# Designing a minibinder against an ArsR family regulator

The target is an ArsR family transcriptional regulator from Haloferacales, or possibly one domain of it. Its binding site combines leucine-rich helices, dotted with acidic residues, and neighbouring loops.

Target sequence: MEQREEPPAGMLDELARVPVDEALDALNHSQRREVLMKLLTRDSQESLPVVFADSKGSADELDRAVTADYAHLSKLAEYGFISWNRDTQEVTQGSNFGDIDPLLQLLADNEAELPDSWL

The starting binder has 69 residues and meets this site with two helices: RRRRLSRRARRRLRADREMAAFILRILKRVFEEYLEWRRERGYDDPEELLRTREAYLEFRRRLMRAMEQ

Every structure and outcome here comes from computational prediction, with no experimental confirmation. Edits always refer to the binder, and each design is compared with the baseline, the best design so far.

## Along the first helix

Problem: Binder Arg2 has no steady contact, Asp16 hydrogen-bonds to target Asn28, and Val30 touches target Leu12. What do R2L, D16M and V30K do together?

Solution: Predicted binding is stronger, and this design becomes the baseline. Met16 packs against target Leu24, while Leu2 and Lys30 make no lasting contact. The new nonpolar contact may explain the gain, though no edit is tested alone.

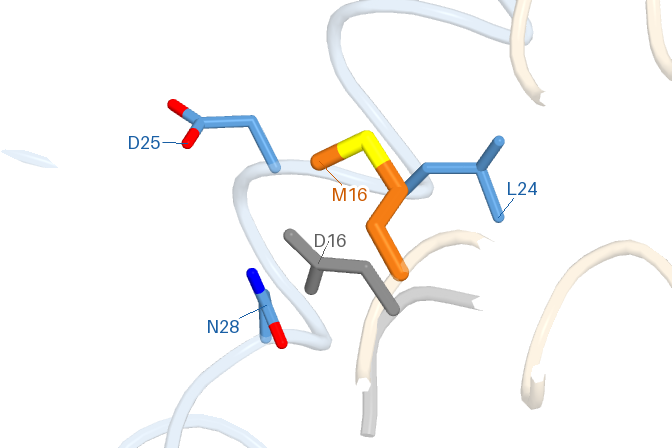
D16M near target Leu24, Asp25 and Asn28, with the old side chain gray, the new one orange and target residues blue. The close-ups each come from a single predicted structure, whose polar contacts are dashed; the description keeps to bonds found in a majority of the models.

Problem: Binder Ile26 rests on target Leu106 and Asn110, Arg29 bonds to target Asn110 and Glu113, and Arg41 pairs with target Glu5. How does the combination I26P, R29K and R41A fare?

Solution: Predicted binding is about the same, so the baseline stays. Pro26 keeps both neighbours and Lys29 keeps the salt bridge, but Ala41 loses its partner. Gains and losses elsewhere may cancel.

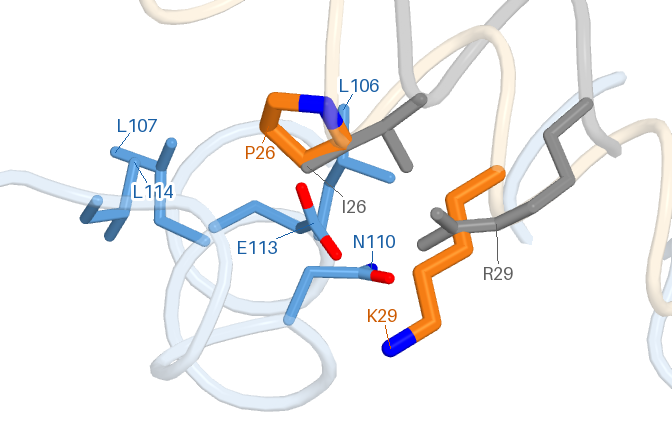
I26P and R29K beside target Leu106, Asn110 and Glu113.

## Around the target's N-terminal segment

Problem: On the binder's second helix, Thr52 touches target Ala9 and Leu12. What follows from T52Q?

Solution: This edit is expected to enhance affinity and joins the baseline. Gln52 packs against target Met11 and Asp13, hydrogen-bonding to Asp13 and to the backbone of Leu12 and Asp13. Its longer side chain probably lets the amide reach partners that threonine cannot.

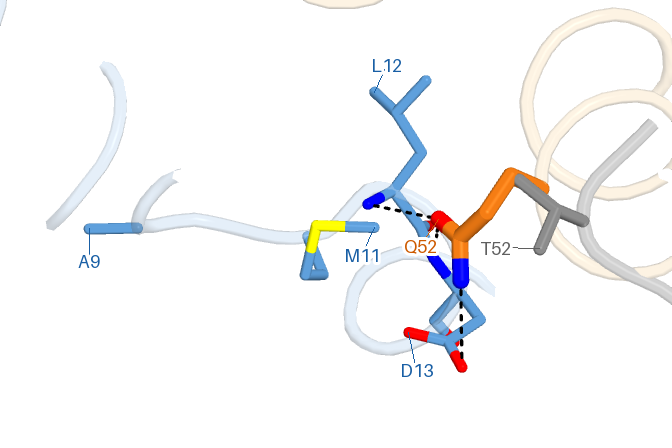
T52Q among target Ala9, Met11, Leu12 and Asp13.

Problem: In this baseline, binder Arg41 sits near the like charge of target Arg4. Does R41E make a difference?

Solution: Predicted binding is essentially unchanged, and the edit is dropped. Glu41 touches target Arg4 without forming a salt bridge. Charge may matter little beside a terminal loop that is probably mobile.

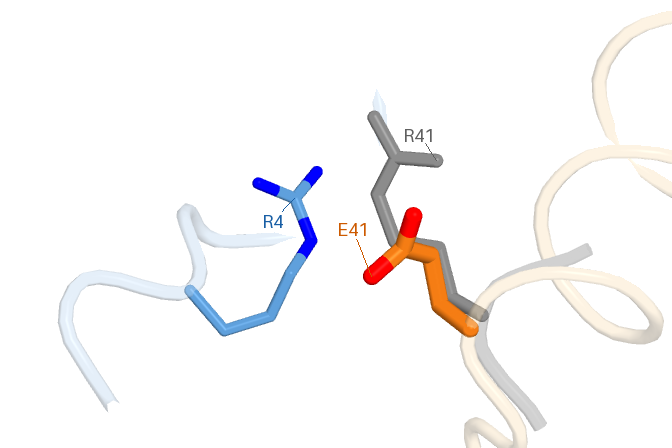
R41E next to target Arg4.

Problem: Binder Arg29 bonds to target Asn110 and Glu113, Gln52 bonds to target Leu12 and Asp13, and Ala55 lies against that same pair. What happens with R29Q, Q52F and A55K?

Solution: Predicted binding is much weaker, and none is kept. Gln29 has no steady partner, and Phe52 merely packs on target Ala9 and Leu12. Lys55 gains a salt bridge to target Asp13, apparently too little to offset losing two sets of polar bonds.

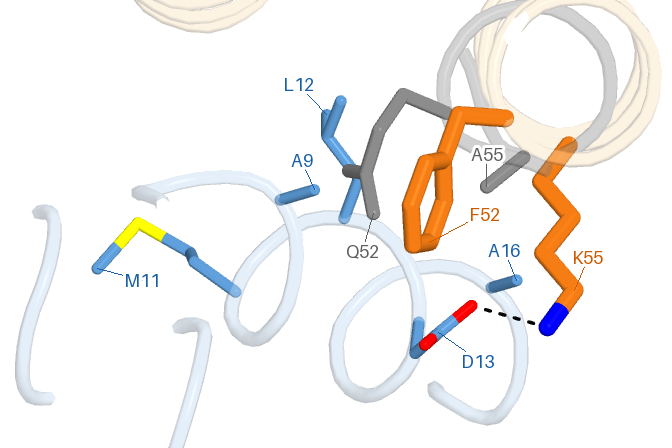
Q52F and A55K near target Ala9, Leu12 and Asp13.

## The nonpolar face and its rim

Problem: Binder Leu27 packs against target Leu12. What is the effect of L27F?

Solution: It is expected to reduce affinity, so leucine stays. Phe27 touches target Leu12 and Leu15, but binder Met19, Gln52 and Phe59 each lose a contact. The larger ring may nudge the surrounding interface out of place.

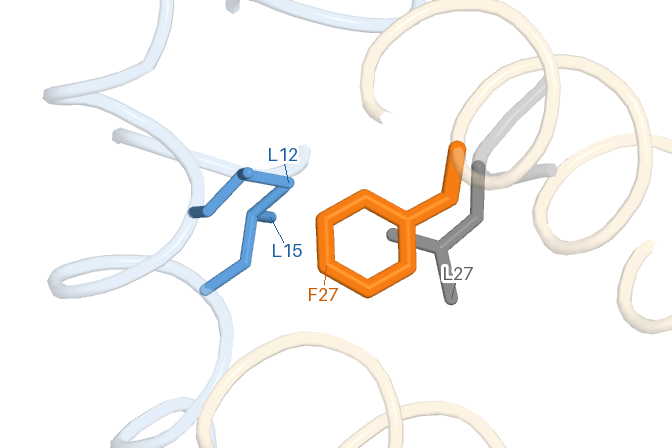
L27F beside target Leu12 and Leu15.

Problem: Binder Phe22 touches target Leu107, Glu113, Leu114, Pro115 and Trp118; Ile23 touches target Leu103; and Tyr34 touches target Met11. Where do F22L, I23F and Y34F lead?

Solution: Predicted binding is weaker, and the baseline stands. Leu22 retains only target Leu114 and Trp118, Phe23 adds target Leu24, Leu27 and Leu107, and Phe34 shifts to target Ala9. Crowding at position 23 is possible, but the contacts single out no cause.

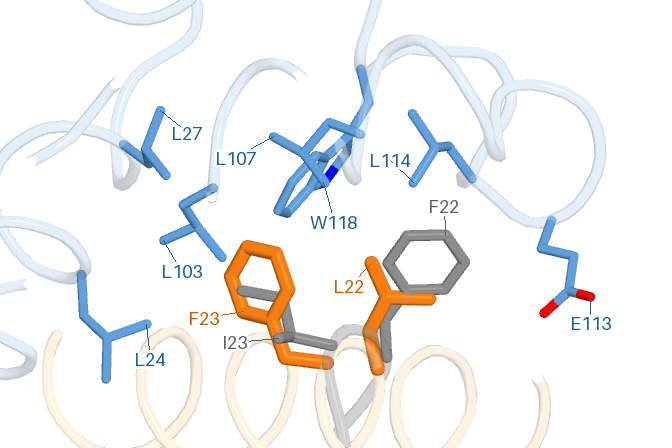
F22L and I23F among target Leu24, Leu103, Leu107, Leu114 and Trp118.

Problem: Binder Ala15 grazes target Asn28, Trp37 covers target Glu5 through Pro8, and Phe59 packs on target Leu15, Val18 and Val20. What comes of A15S, W37Q and F59H?

Solution: The set is expected to reduce affinity sharply and is discarded. Ser15 hydrogen-bonds to target Asn28 and His59 to the target Leu15 backbone, but His59 leaves both valines and Gln37 only brushes target Pro8. The new bonds probably cannot replace the lost nonpolar packing.

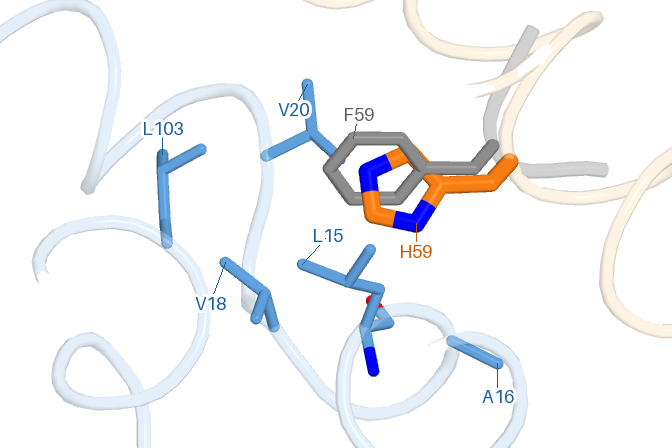
F59H near target Leu15, Ala16, Val18 and Val20.

Problem: Binder Ala55 lies against target Leu12 and Asp13. How does A55R compare?

Solution: Predicted binding is weaker, so alanine remains. Arg55 forms a salt bridge with target Asp13 and reaches target Ala16, while binder Gln52 loses its bond to the Asp13 backbone. A long side chain may crowd this spot, which would also fit the earlier lysine.

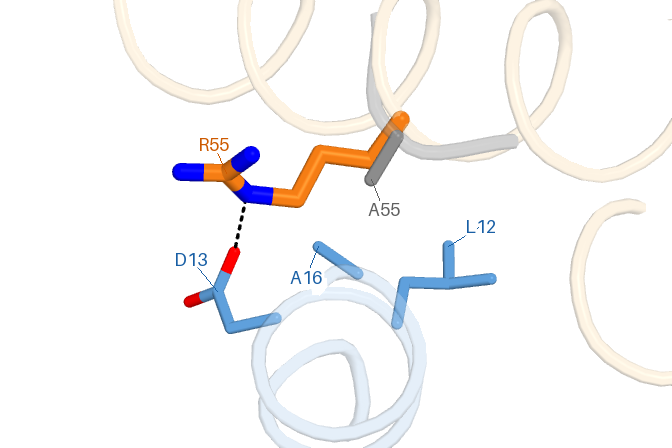
A55R beside target Leu12, Asp13 and Ala16.

Problem: Binder Ile26 rests on target Leu106 and Asn110. What about I26D?

Solution: Predicted binding is far weaker, and the edit is rejected. No reliable bound arrangement emerges, so new contacts cannot be described. Burying a carboxylate against leucine is probably costly, a penalty the uncharged Pro26 would escape.

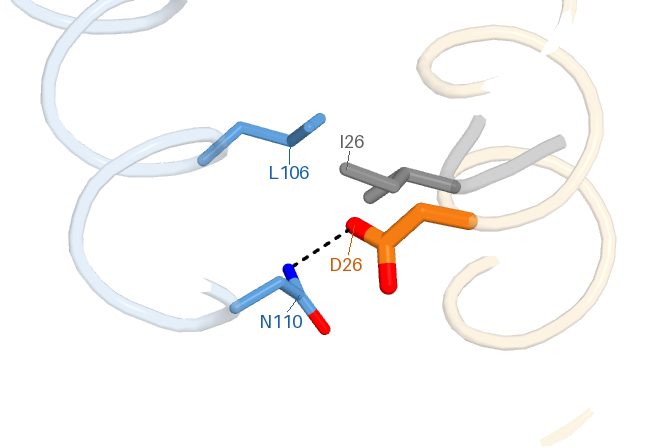
I26D with target Leu106 and Asn110.

## Polar contacts and their neighbours

Problem: Binder Ile26 touches target Leu106 and Asn110, Arg41 is near target Arg4, and Gln52 bonds to target Leu12 and Asp13. What do I26P, R41H and Q52T yield?

Solution: Together they are expected to reduce affinity and are set aside. Pro26 keeps its neighbours and His41 hydrogen-bonds to target Glu5, but Thr52 only packs on target Ala9 and Leu12. The reversal at 52 is the likeliest cause, since T52Q helps on its own.

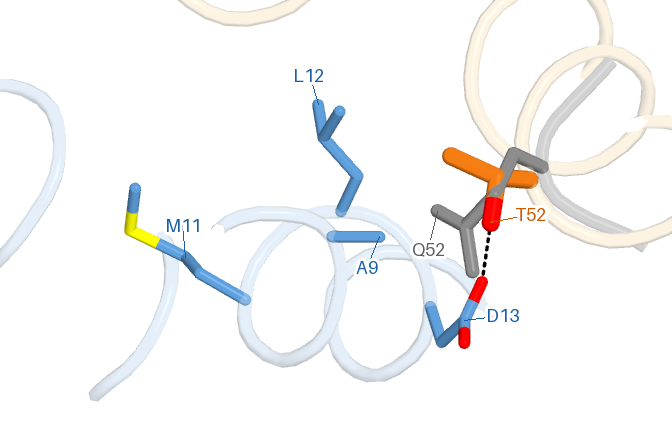
Q52T near target Ala9, Met11, Leu12 and Asp13.

Problem: Binder Ala15 skims target Asn28, Arg29 bonds to target Asn110 and Glu113, and Gln52 bonds to target Leu12 and Asp13. How do A15G, R29K and Q52T perform?

Solution: Predicted binding is weaker, and the baseline holds. Gly15 still skims target Asn28, Lys29 keeps only its salt bridge, and Thr52 again lacks the hydrogen bonds. Position 52 is the shared suspect, though glycine may also loosen the helix.

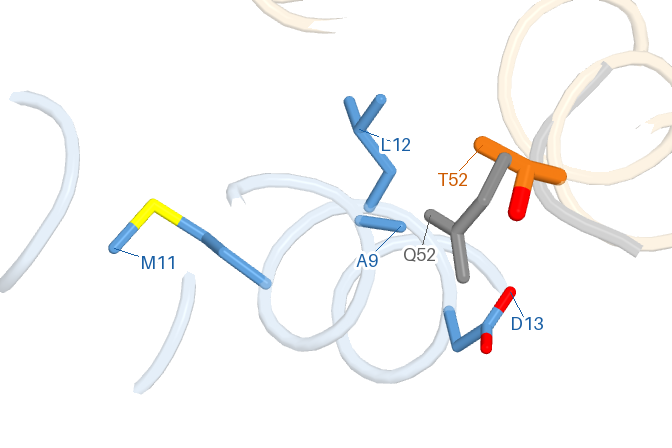
Q52T facing target Leu12 and Asp13, with Ala9 and Met11 nearby.

Problem: Binder Arg12 hydrogen-bonds through its backbone to target Asn28. Does R12Q matter?

Solution: Expected affinity hardly moves, and Arg12 stays. Gln12 makes the same bond, presumably because a backbone contact depends little on the side chain.

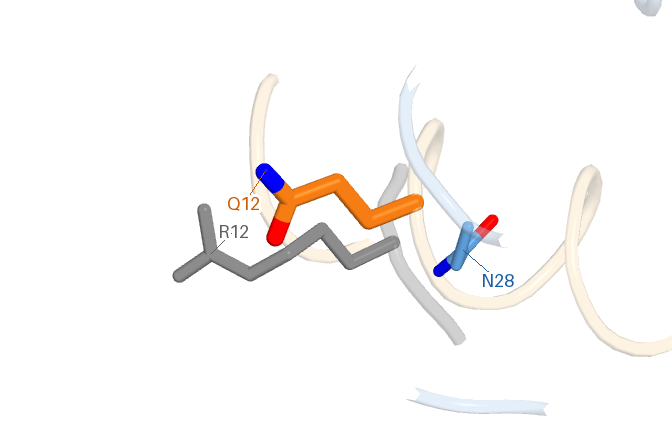
R12Q beside target Asn28.

Problem: Binder Phe31 touches target Leu12, Arg51 forms a salt bridge with target Asp13, and Phe59 touches target Leu15, Val18 and Val20. What results from F31Y, R51Q and F59Y?

Solution: Predicted binding is weaker, so none carries forward. Tyr31 stays on target Leu12, Gln51 replaces the salt bridge with a hydrogen bond, and Tyr59 trades target Val18 for Ala16. Either the lost charge pair or hydroxyls in nonpolar surroundings could be responsible.

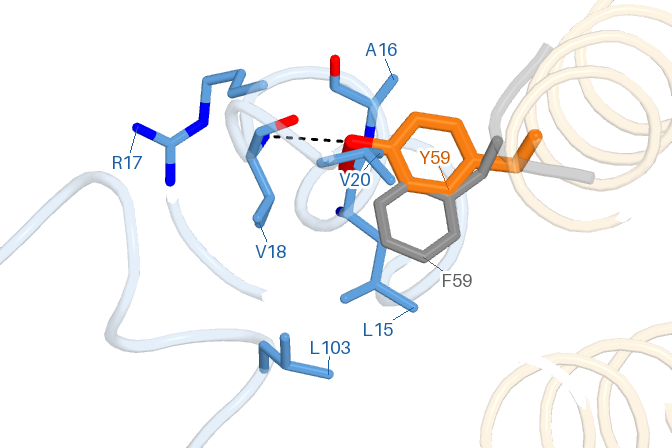
F59Y among target Leu15, Ala16, Val18 and Val20.

Problem: Binder Glu48 lightly contacts target Pro7 and Met11. What does E48K bring?

Solution: It is expected to reduce affinity and is not adopted. Lys48 brushes only target Pro7, and binder Gln52 loses its bond to the target Asp13 backbone. These small changes do not clearly explain the result.

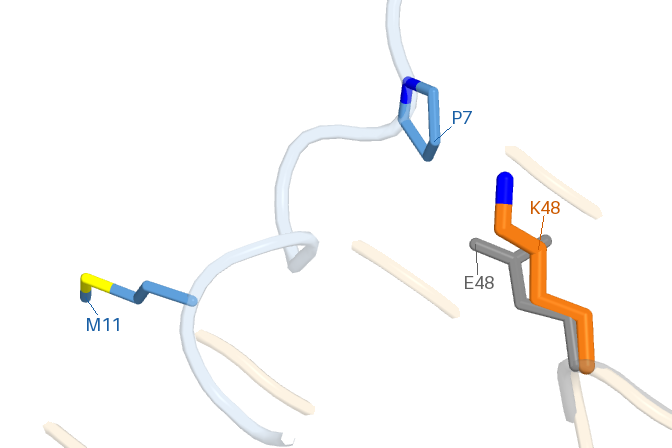
E48K near target Pro7 and Met11.

Problem: Binder Phe22 spans target Leu107, Glu113, Leu114, Pro115 and Trp118; Phe59 touches target Leu15, Val18 and Val20; and Arg62 touches target Val20 and bonds to the Val18 backbone. What is the outcome of F22A, F59L and R62L?

Solution: Predicted binding is stronger, and all three enter the baseline. Ala22 touches only target Trp118, Leu59 packs on target Leu15 and Ala16, and Leu62 on target Val20. Binder Ile26, Leu27 and Tyr43 gain contacts, so smaller side chains may let the helices settle better, though no single edit can be credited.

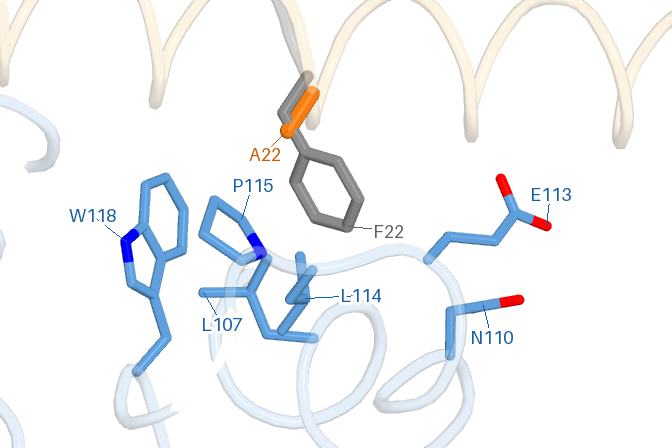
F22A near target Leu107, Glu113, Leu114, Pro115 and Trp118.

## The whole interface

That design is the best overall, carrying R2L, D16M, F22A, V30K, T52Q, F59L and R62L. Its interface is modelled with confidence, and its predicted binding is far stronger than that of the starting binder.

Final sequence: RLRRLSRRARRRLRAMREMAAAILRILKRKFEEYLEWRRERGYDDPEELLRQREAYLELRRLLMRAMEQ

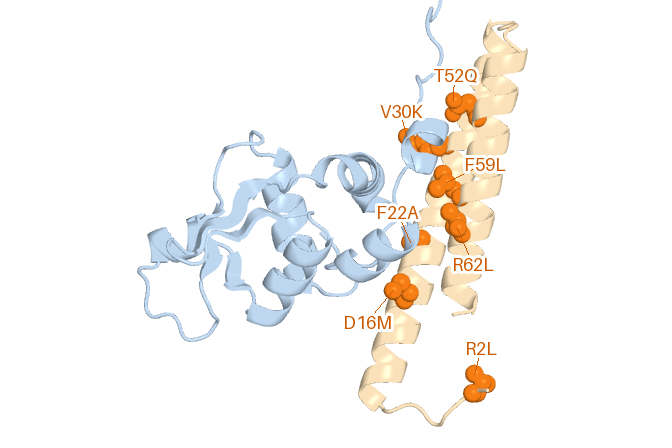
The final complex, with the target pale blue, the binder pale orange and side chains that differ from the start as orange spheres.

The predictions favor a nonpolar face without excess bulk. Binder Met16 and Met19 cover target Leu24, Ile23 and Ile26 meet target Leu103 and Leu106, and Leu27 and Phe31 meet target Leu12. Binder Leu59 and Leu62 cover target Leu15, Ala16 and Val20, while Trp37 lies across the target's Pro7 and Pro8. Alanine suffices at binder position 22 in this setting.

Among polar contacts, the predictions most clearly favor binder Gln52, whose amide bonds to target Leu12 and Asp13. The best design also retains salt bridges from binder Arg51 to target Asp13 and from binder Arg29 to target Glu113, whereas binder positions 12 and 41 appear tolerant.

The predictions argue against aspartate at binder position 26, phenylalanine at 27, lysine at 48 and a long basic side chain at 55. Less certainly, they disfavor giving up the ring at 37 or placing a polar group at 59.